# An antibody Fv against a Clostridium DUF1292 protein

The target is a DUF1292 domain-containing protein from Clostridium, or possibly one domain of it. Its site spans strands and loops that mix hydrophobic and charged side chains.

Target sequence: MGDYKIIQIIPNTKEIYSEYISEENGDFTLPIVCFALVEYDDGSRKVIPMDIDVDGTVGPKGSDFIGITNYKIGKL

Starting Fv: VH: EVQLVQSGAEVKKPGESLRISCKGSGYDFELSDMEWVRQMPGKGLEWMGDILVLLLFTNYSPSFQGHVTISADKSISTAYLQWSSLKASDTAMYYCARPYYQPGTLGKYWGQGTLVTVSS VL: DIVMTQTPLSLPVTPGEPASISCKSSQSLYDSYRGRNFLTWYLQKPGQSPQLLIYWASRRASGVPDRFSGSGSGTDFTLKISRVEAEDVGVYYCQNGKGAHHTFGQGTKLEIK

In silico complex, binder last:
Amino acid sequence: MGDYKIIQIIPNTKEIYSEYISEENGDFTLPIVCFALVEYDDGSRKVIPMDIDVDGTVGPKGSDFIGITNYKIGKL
Amino acid sequence: EVQLVQSGAEVKKPGESLRISCKGSGYDFELSDMEWVRQMPGKGLEWMGDILVLLLFTNYSPSFQGHVTISADKSISTAYLQWSSLKASDTAMYYCARPYYQPGTLGKYWGQGTLVTVSS
Amino acid sequence: DIVMTQTPLSLPVTPGEPASISCKSSQSLYDSYRGRNFLTWYLQKPGQSPQLLIYWASRRASGVPDRFSGSGSGTDFTLKISRVEAEDVGVYYCQNGKGAHHTFGQGTKLEIK
């Protein structure tokens, strides 16, 4: 459980980032490219950010996501 | 230094309207969600709903859908909880709260609460 | 909605002794995209707003003493206090953070006997 389906893509027009913190990779950010309106099995809906990883993969917030920022932190 | 400051206590009668507020400071208000939580006298915490301020997208608990309105004004860093017609059962303490994550810590900040008393 | 069930609802403790509070969810709180259990613990001391203790099931918030620890995954979670102090009195809540609706447990009142 936790699966959802994407109903709609919502453009992002701001310079904002998903922030992550992990033991392996430290503190870093990925650019938010859009938002997704999602629907869960019970019919409830939520808007979630979609970021782009360094390999070009676009997806929902990954492991170790901690919030949205307006600043950039690079991976080392 | 993150602070959520709520509007003052209210004494109202059934059928009246009310809007209470929660002003955020010490962070970028637009980039964080805001949730509202009810605590009836002597009872536990109840999640009412939240707002994604960035897009002004709201979610409501089914128990509160259609009874309250959650909104925000980004220009003054303020979230609102509003009733068009209060009931006696709306007598409660109302909290705003926001998640905020920092490296190595998780800060969930709460307002001081707004006591709403609705009596006939 | 996910139902959060806390046990016990009342927990009298002698100072210096351990305490344990269970929180069970009707659905898994594990989010495969984020790799976390979205379970949060709060303490509400008498007359105060709730304060964060534990997030992601097991991570202590800043400033929370290490006598507090969280564990569990999926649907079963536990908050432990290794040695209860007088300042720990209050009501403890778990909250689910998965999905759209972030429901609370009923609360566990910890008190000194």

Numbering is sequential along each chain. Binder residues are marked heavy or light, and all others belong to the target. Every structure and binding effect here comes from computational prediction, not measurement.

## Heavy CDR1 and light CDR2

Q: Trial 1 changes heavy aspartate 28 to serine and light tryptophan 56 to aspartate. The original aspartate hydrogen-bonds to Asn70, and the tryptophan rests on Ile66. Is predicted binding preserved?

A: Yes, essentially, and the working design stays unchanged. Neither replacement holds a steady contact, and light Arg36 loses its salt bridge to Asp64, so these interactions seem dispensable here.

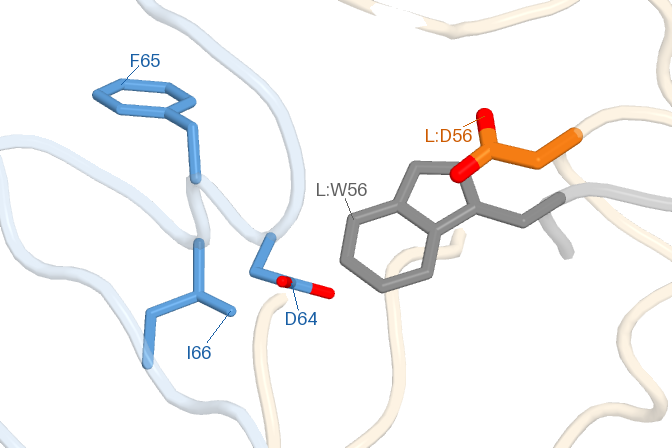
Light tryptophan 56 (gray) to aspartate (orange), with target Asp64, Phe65 and Ile66 in blue. Here and below, any dashes link polar atoms that lie close in one sampled model; some don't hold up in repeat predictions, and the text doesn't count them.

## The CDR3 loops and their neighbors

Q: Light His101 lies against Ser44. If trial 2's light histidine 101 to arginine goes in, is the modelled complex more or less stable?

A: More stable, and the mutation is kept. Arginine also lies against Ser44, so contacts alone do not explain the gain. Its charge may suit nearby Asp42.

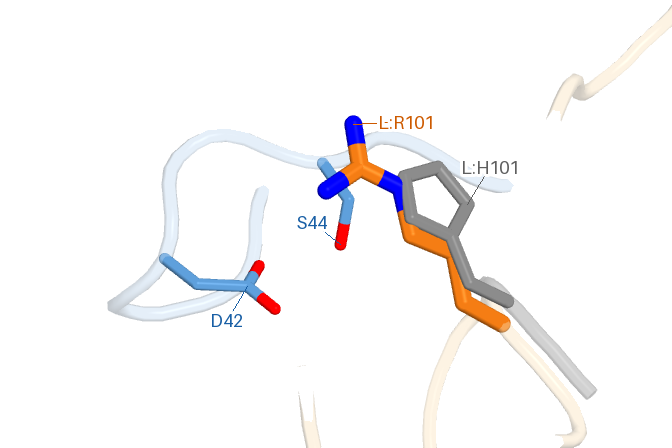
Light histidine 101 to arginine, beside Asp42 and Ser44.

Q: Trial 3 combines heavy leucine 55 to glycine, heavy tyrosine 101 to glycine, heavy proline 103 to glutamate and light aspartate 31 to asparagine. The leucine meets Phe35, the tyrosine meets Ile68, the proline grazes Ile66 and the aspartate has no steady partner. Is this variant predicted to bind less or more avidly than the working design?

A: Far less avidly. The pose shifts, and heavy Gly55 loses Phe35. Heavy Gly101 forms a backbone hydrogen bond with Phe65, heavy Glu103 grazes Lys61 and light Asn31 meets Asp3. Lost hydrophobic packing is a plausible cause, but no single mutation can be blamed.

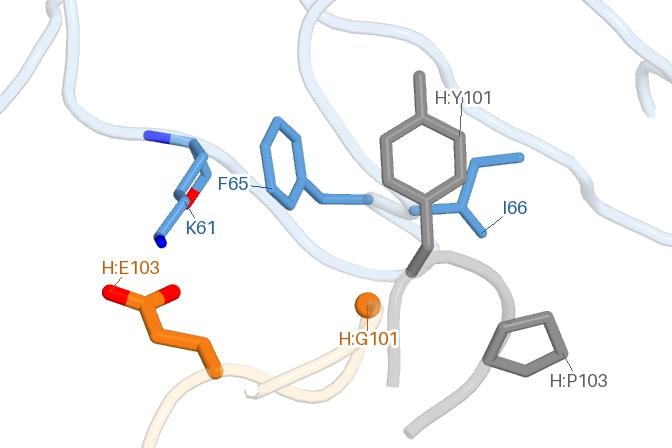
Heavy tyrosine 101 to glycine and heavy proline 103 to glutamate near Lys61, Phe65 and Ile66, with the old binder overlaid on the new pose.

## Heavy CDR1, heavy CDR2 and light CDR3

Q: Heavy Asn59 only brushes Arg45. Is predicted binding preserved in trial 4, heavy asparagine 59 to aspartate?

A: No, it is reduced. Aspartate brushes Arg45 and Lys46, and heavy Asp50 gains a salt bridge to Lys46. These contacts leave the decline unexplained.

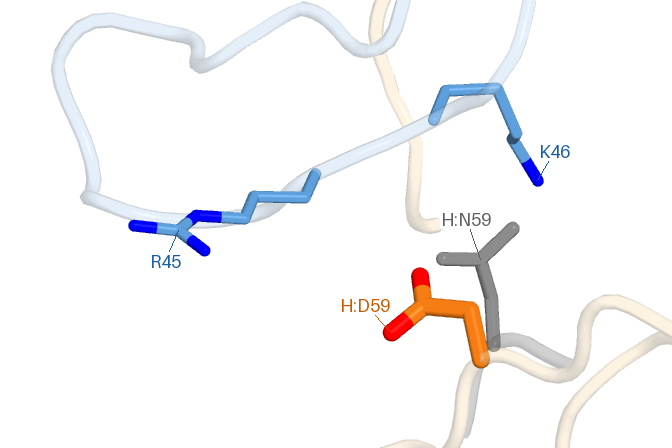
Heavy asparagine 59 to aspartate, beside Arg45 and Lys46.

Q: Heavy Leu31 nestles against Ile68, Thr69 and Asn70. With trial 5's heavy leucine 31 to glycine, is the modelled complex more or less stable?

A: Much less stable. Glycine scarcely reaches Ile68, and heavy Asp28 loses its hydrogen bond to Asn70. Removing the side chain probably uncovers a hydrophobic patch.

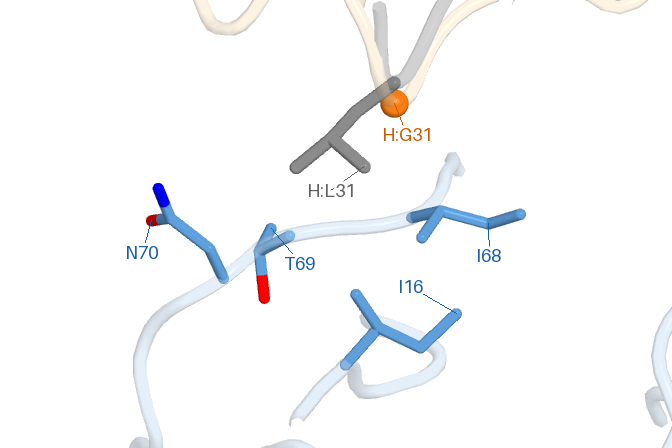
Heavy leucine 31 to glycine, with Ile16, Ile68, Thr69 and Asn70.

Q: Trial 6 changes light arginine 101 to proline, replacing a residue that contacts Ser44. Is the variant expected to bind less or more avidly?

A: Far less avidly, and no reliable pose emerges. Proline may distort the loop, besides removing its charge at this position.

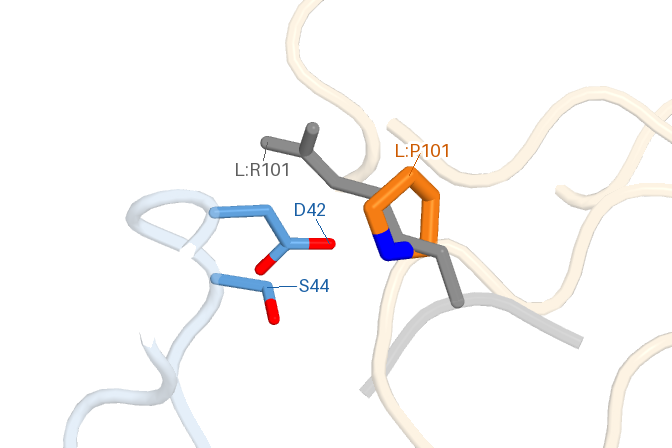
Light arginine 101 to proline, with Asp42 and Ser44.

Q: Heavy Leu54 sits against Lys14 and Phe35. Is predicted binding preserved in trial 7, heavy leucine 54 to aspartate?

A: No, it falls sharply, and the binder cannot be placed with confidence. Despite the nearby lysine, a carboxylate probably suits the nonpolar ring of Phe35 poorly.

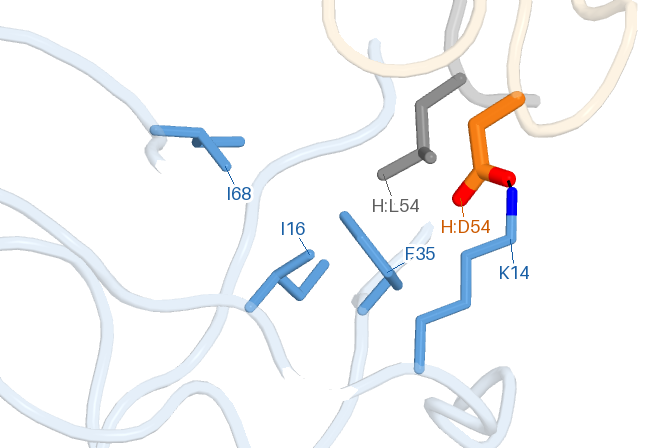
Heavy leucine 54 to aspartate, with Lys14, Ile16, Phe35 and Ile68.

Q: Trial 8 changes heavy leucine 31 to serine, again at the contact with Ile68, Thr69 and Asn70. Is the modelled complex more or less stable?

A: Much less stable, with no trustworthy pose. Together with the glycine result, this suggests that the position needs nonpolar bulk.

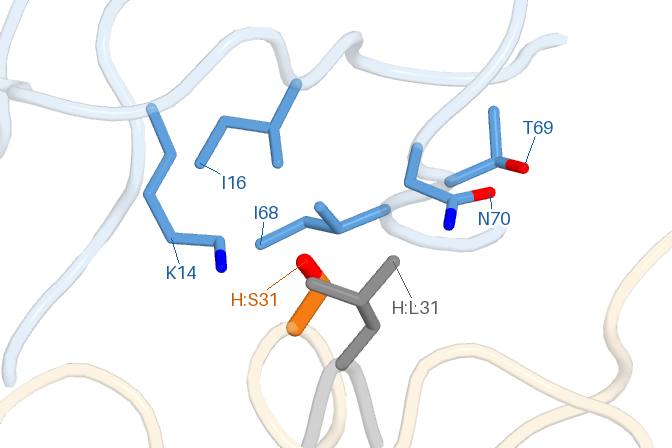
Heavy leucine 31 to serine, with Ile16, Ile68, Thr69 and Asn70.

Q: Trial 9 changes light arginine 101 to valine at the Ser44 contact. Is the variant predicted to bind less or more avidly?

A: Less avidly. Valine makes no steady contact, and light Ala100 loses Tyr40. The short, branched side chain probably lacks the reach of histidine or arginine.

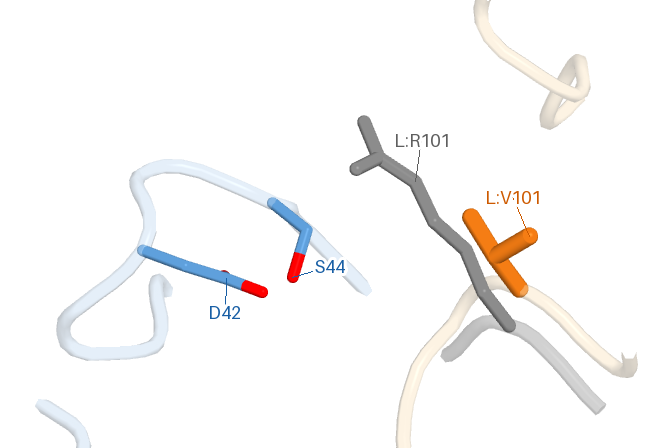
Light arginine 101 to valine, with Asp42 and Ser44.

## Around the aromatic contacts

Q: Trial 10 pairs heavy phenylalanine 57 to glycine with light tryptophan 56 to tyrosine. The phenylalanine covers Leu37, Arg45, Lys46 and Val47, and the tryptophan meets Asp64 and Ile66. Is predicted binding preserved?

A: No, it is greatly reduced, and the pose is uncertain. Losing the phenylalanine is the likelier cause, since trial 1 tolerates replacing the tryptophan, but neither mutation is tested alone.

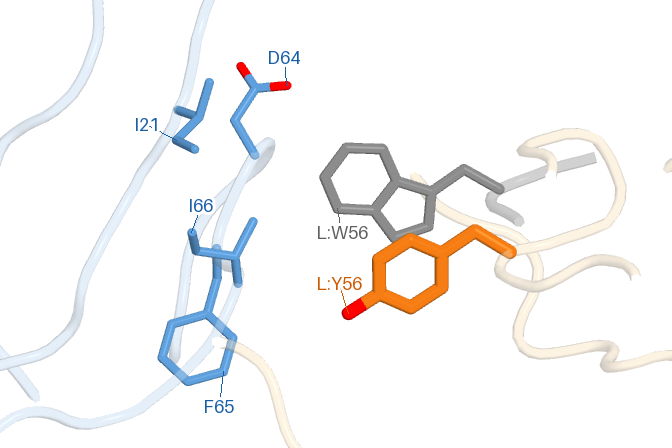
Light tryptophan 56 to tyrosine, with Ile21, Asp64, Phe65 and Ile66.

Q: Light Tyr33 leans on Met1 and Tyr4. With trial 11's light tyrosine 33 to methionine, is the modelled complex more or less stable?

A: About equally stable, and the working design keeps tyrosine. Methionine meets Tyr4 and Pro60, suggesting that a flexible hydrophobic chain can stand in for the ring.

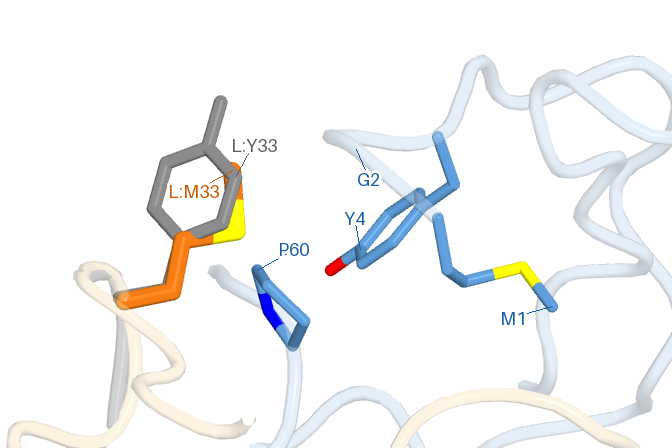
Light tyrosine 33 to methionine, with Met1, Tyr4 and Pro60.

Q: Light Ala100 fits against Tyr40 and Ser44. Does trial 12, light alanine 100 to asparagine, make predicted binding less or more avid?

A: Less avid. Asparagine keeps both contacts, adds Lys46 and hydrogen-bonds to the Arg45 backbone, while light Arg34 loses its packing against Gly62. Burying a larger polar group may cost more than the new bond repays.

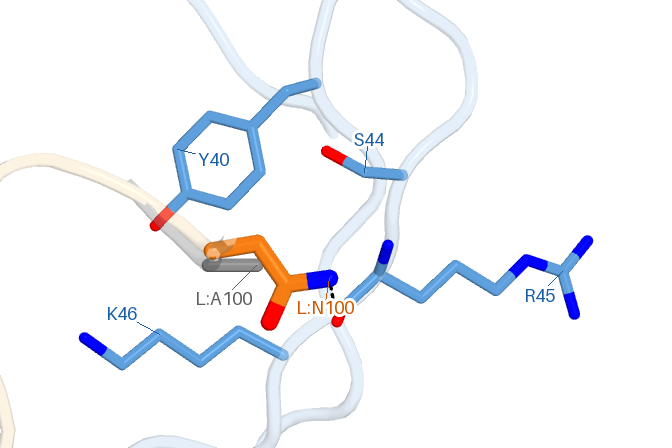
Light alanine 100 to asparagine, with Tyr40, Ser44, Arg45 and Lys46.

## Around heavy CDR3 and light CDR1

Q: Trial 13 combines heavy leucine 52 to phenylalanine, heavy tyrosine 101 to arginine, light aspartate 31 to glutamate and light glycine 97 to threonine. The leucine touches Val47 and the tyrosine touches Ile68, while neither light residue has a steady partner. Is predicted binding preserved?

A: Preserved and improved, and all four join the working design. Heavy Phe52 spans Phe35, Val47 and Ile68. Heavy Arg101 grazes Ile66, light Glu31 grazes Asp3 and Tyr4, and light Thr97 has no steady contact. The ring may fill the hydrophobic patch better, though its contribution is not isolated.

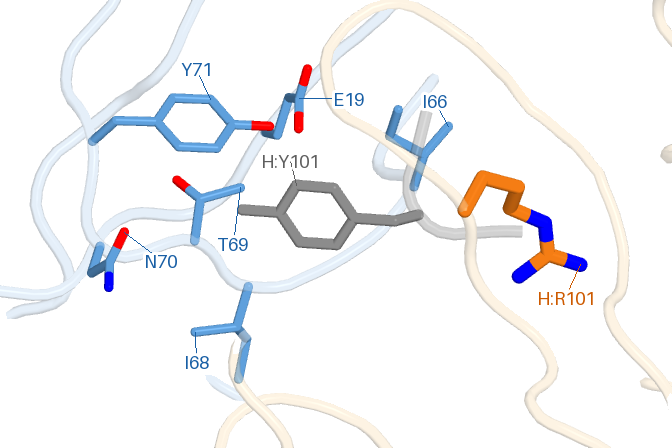
Heavy tyrosine 101 to arginine, with Glu19, Ile66, Ile68 and Tyr71.

Q: Trial 14 changes heavy threonine 105 to serine and light arginine 36 to lysine. The threonine has no steady contact, and the arginine forms a salt bridge with Asp64. Is the modelled complex more or less stable?

A: More stable, and both are kept. Heavy Ser105 brushes Ile21. Light Lys36 retains the salt bridge and hydrogen-bonds to Ser63, whose backbone also gains a bond from light Arg34. This richer polar network may explain the pair's benefit.

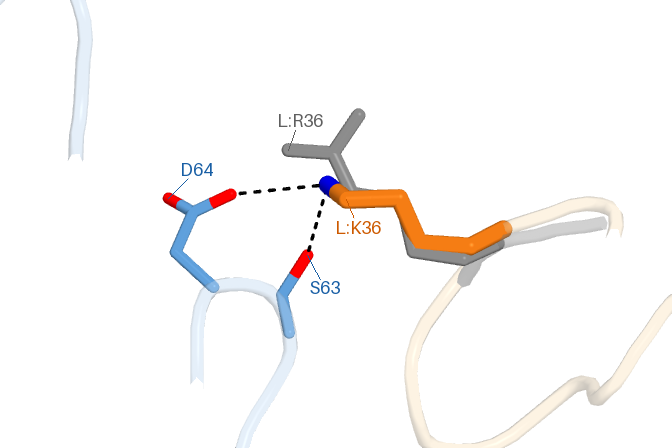
Light arginine 36 to lysine, beside Ser63 and Asp64.

Q: Trial 15 changes heavy arginine 101 to aspartate and light glutamate 31 to aspartate. The arginine now lies against Glu19 and Ile66, with a salt bridge to Glu19 and a hydrogen bond to Tyr71. Light Glu31 grazes Tyr4. Is the variant expected to bind less or more avidly?

A: About equally avidly, so the working design stands. Heavy Asp101 forms a salt bridge with Lys61, light Asp31 has no steady contact, and heavy Leu55 gains Ile10. One charge pair may compensate for the other.

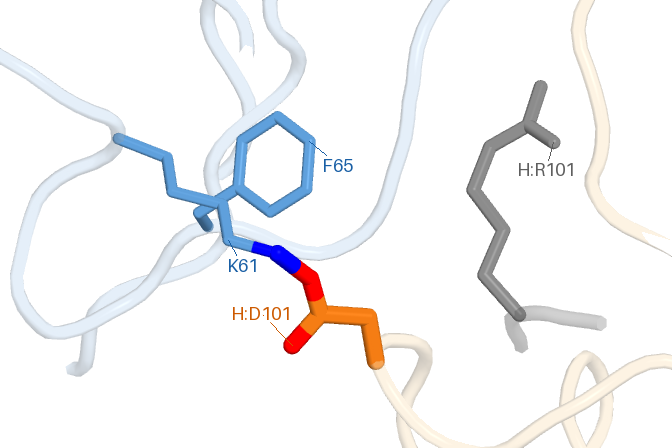
Heavy arginine 101 to aspartate near Lys61 and Phe65, with the old binder overlaid on the new pose.

## The whole interface

The best design carries the mutations of trials 2, 13 and 14, and its predicted binding is far better than that of the start.

Final Fv: VH: EVQLVQSGAEVKKPGESLRISCKGSGYDFELSDMEWVRQMPGKGLEWMGDIFVLLLFTNYSPSFQGHVTISADKSISTAYLQWSSLKASDTAMYYCARPYRQPGSLGKYWGQGTLVTVSS VL: DIVMTQTPLSLPVTPGEPASISCKSSQSLYESYRGKNFLTWYLQKPGQSPQLLIYWASRRASGVPDRFSGSGSGTDFTLKISRVEAEDVGVYYCQNTKGARHTFGQGTKLEIK

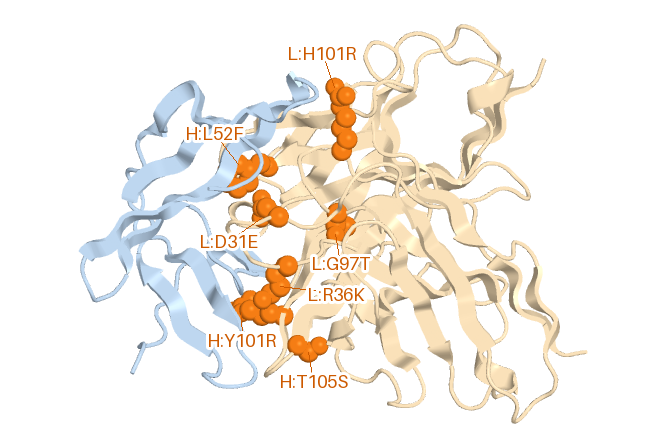
The final complex, with the target pale blue, the binder pale orange and side chains that differ from the start as orange spheres.

The predictions favor bulky hydrophobic side chains over the target's strands. The clearest cases are heavy Leu31 against Ile68 and its neighbors, and heavy Leu54 against Phe35. Heavy Phe52, Leu55 and Phe57 together cover Phe35, Leu37 and Val47, though their support comes from combined mutations.

Around this core, the predictions favor a long, basic arginine at light 101, a small alanine at light 100 and, alongside heavy Ser105, a lysine at light 36 facing Ser63 and Asp64. Heavy 28 and 101 and light 33 and 56 appear more tolerant. The predictions disfavor shrinking the core side chains or making them polar, as well as proline or valine at light 101, asparagine at light 100 and aspartate at heavy 59.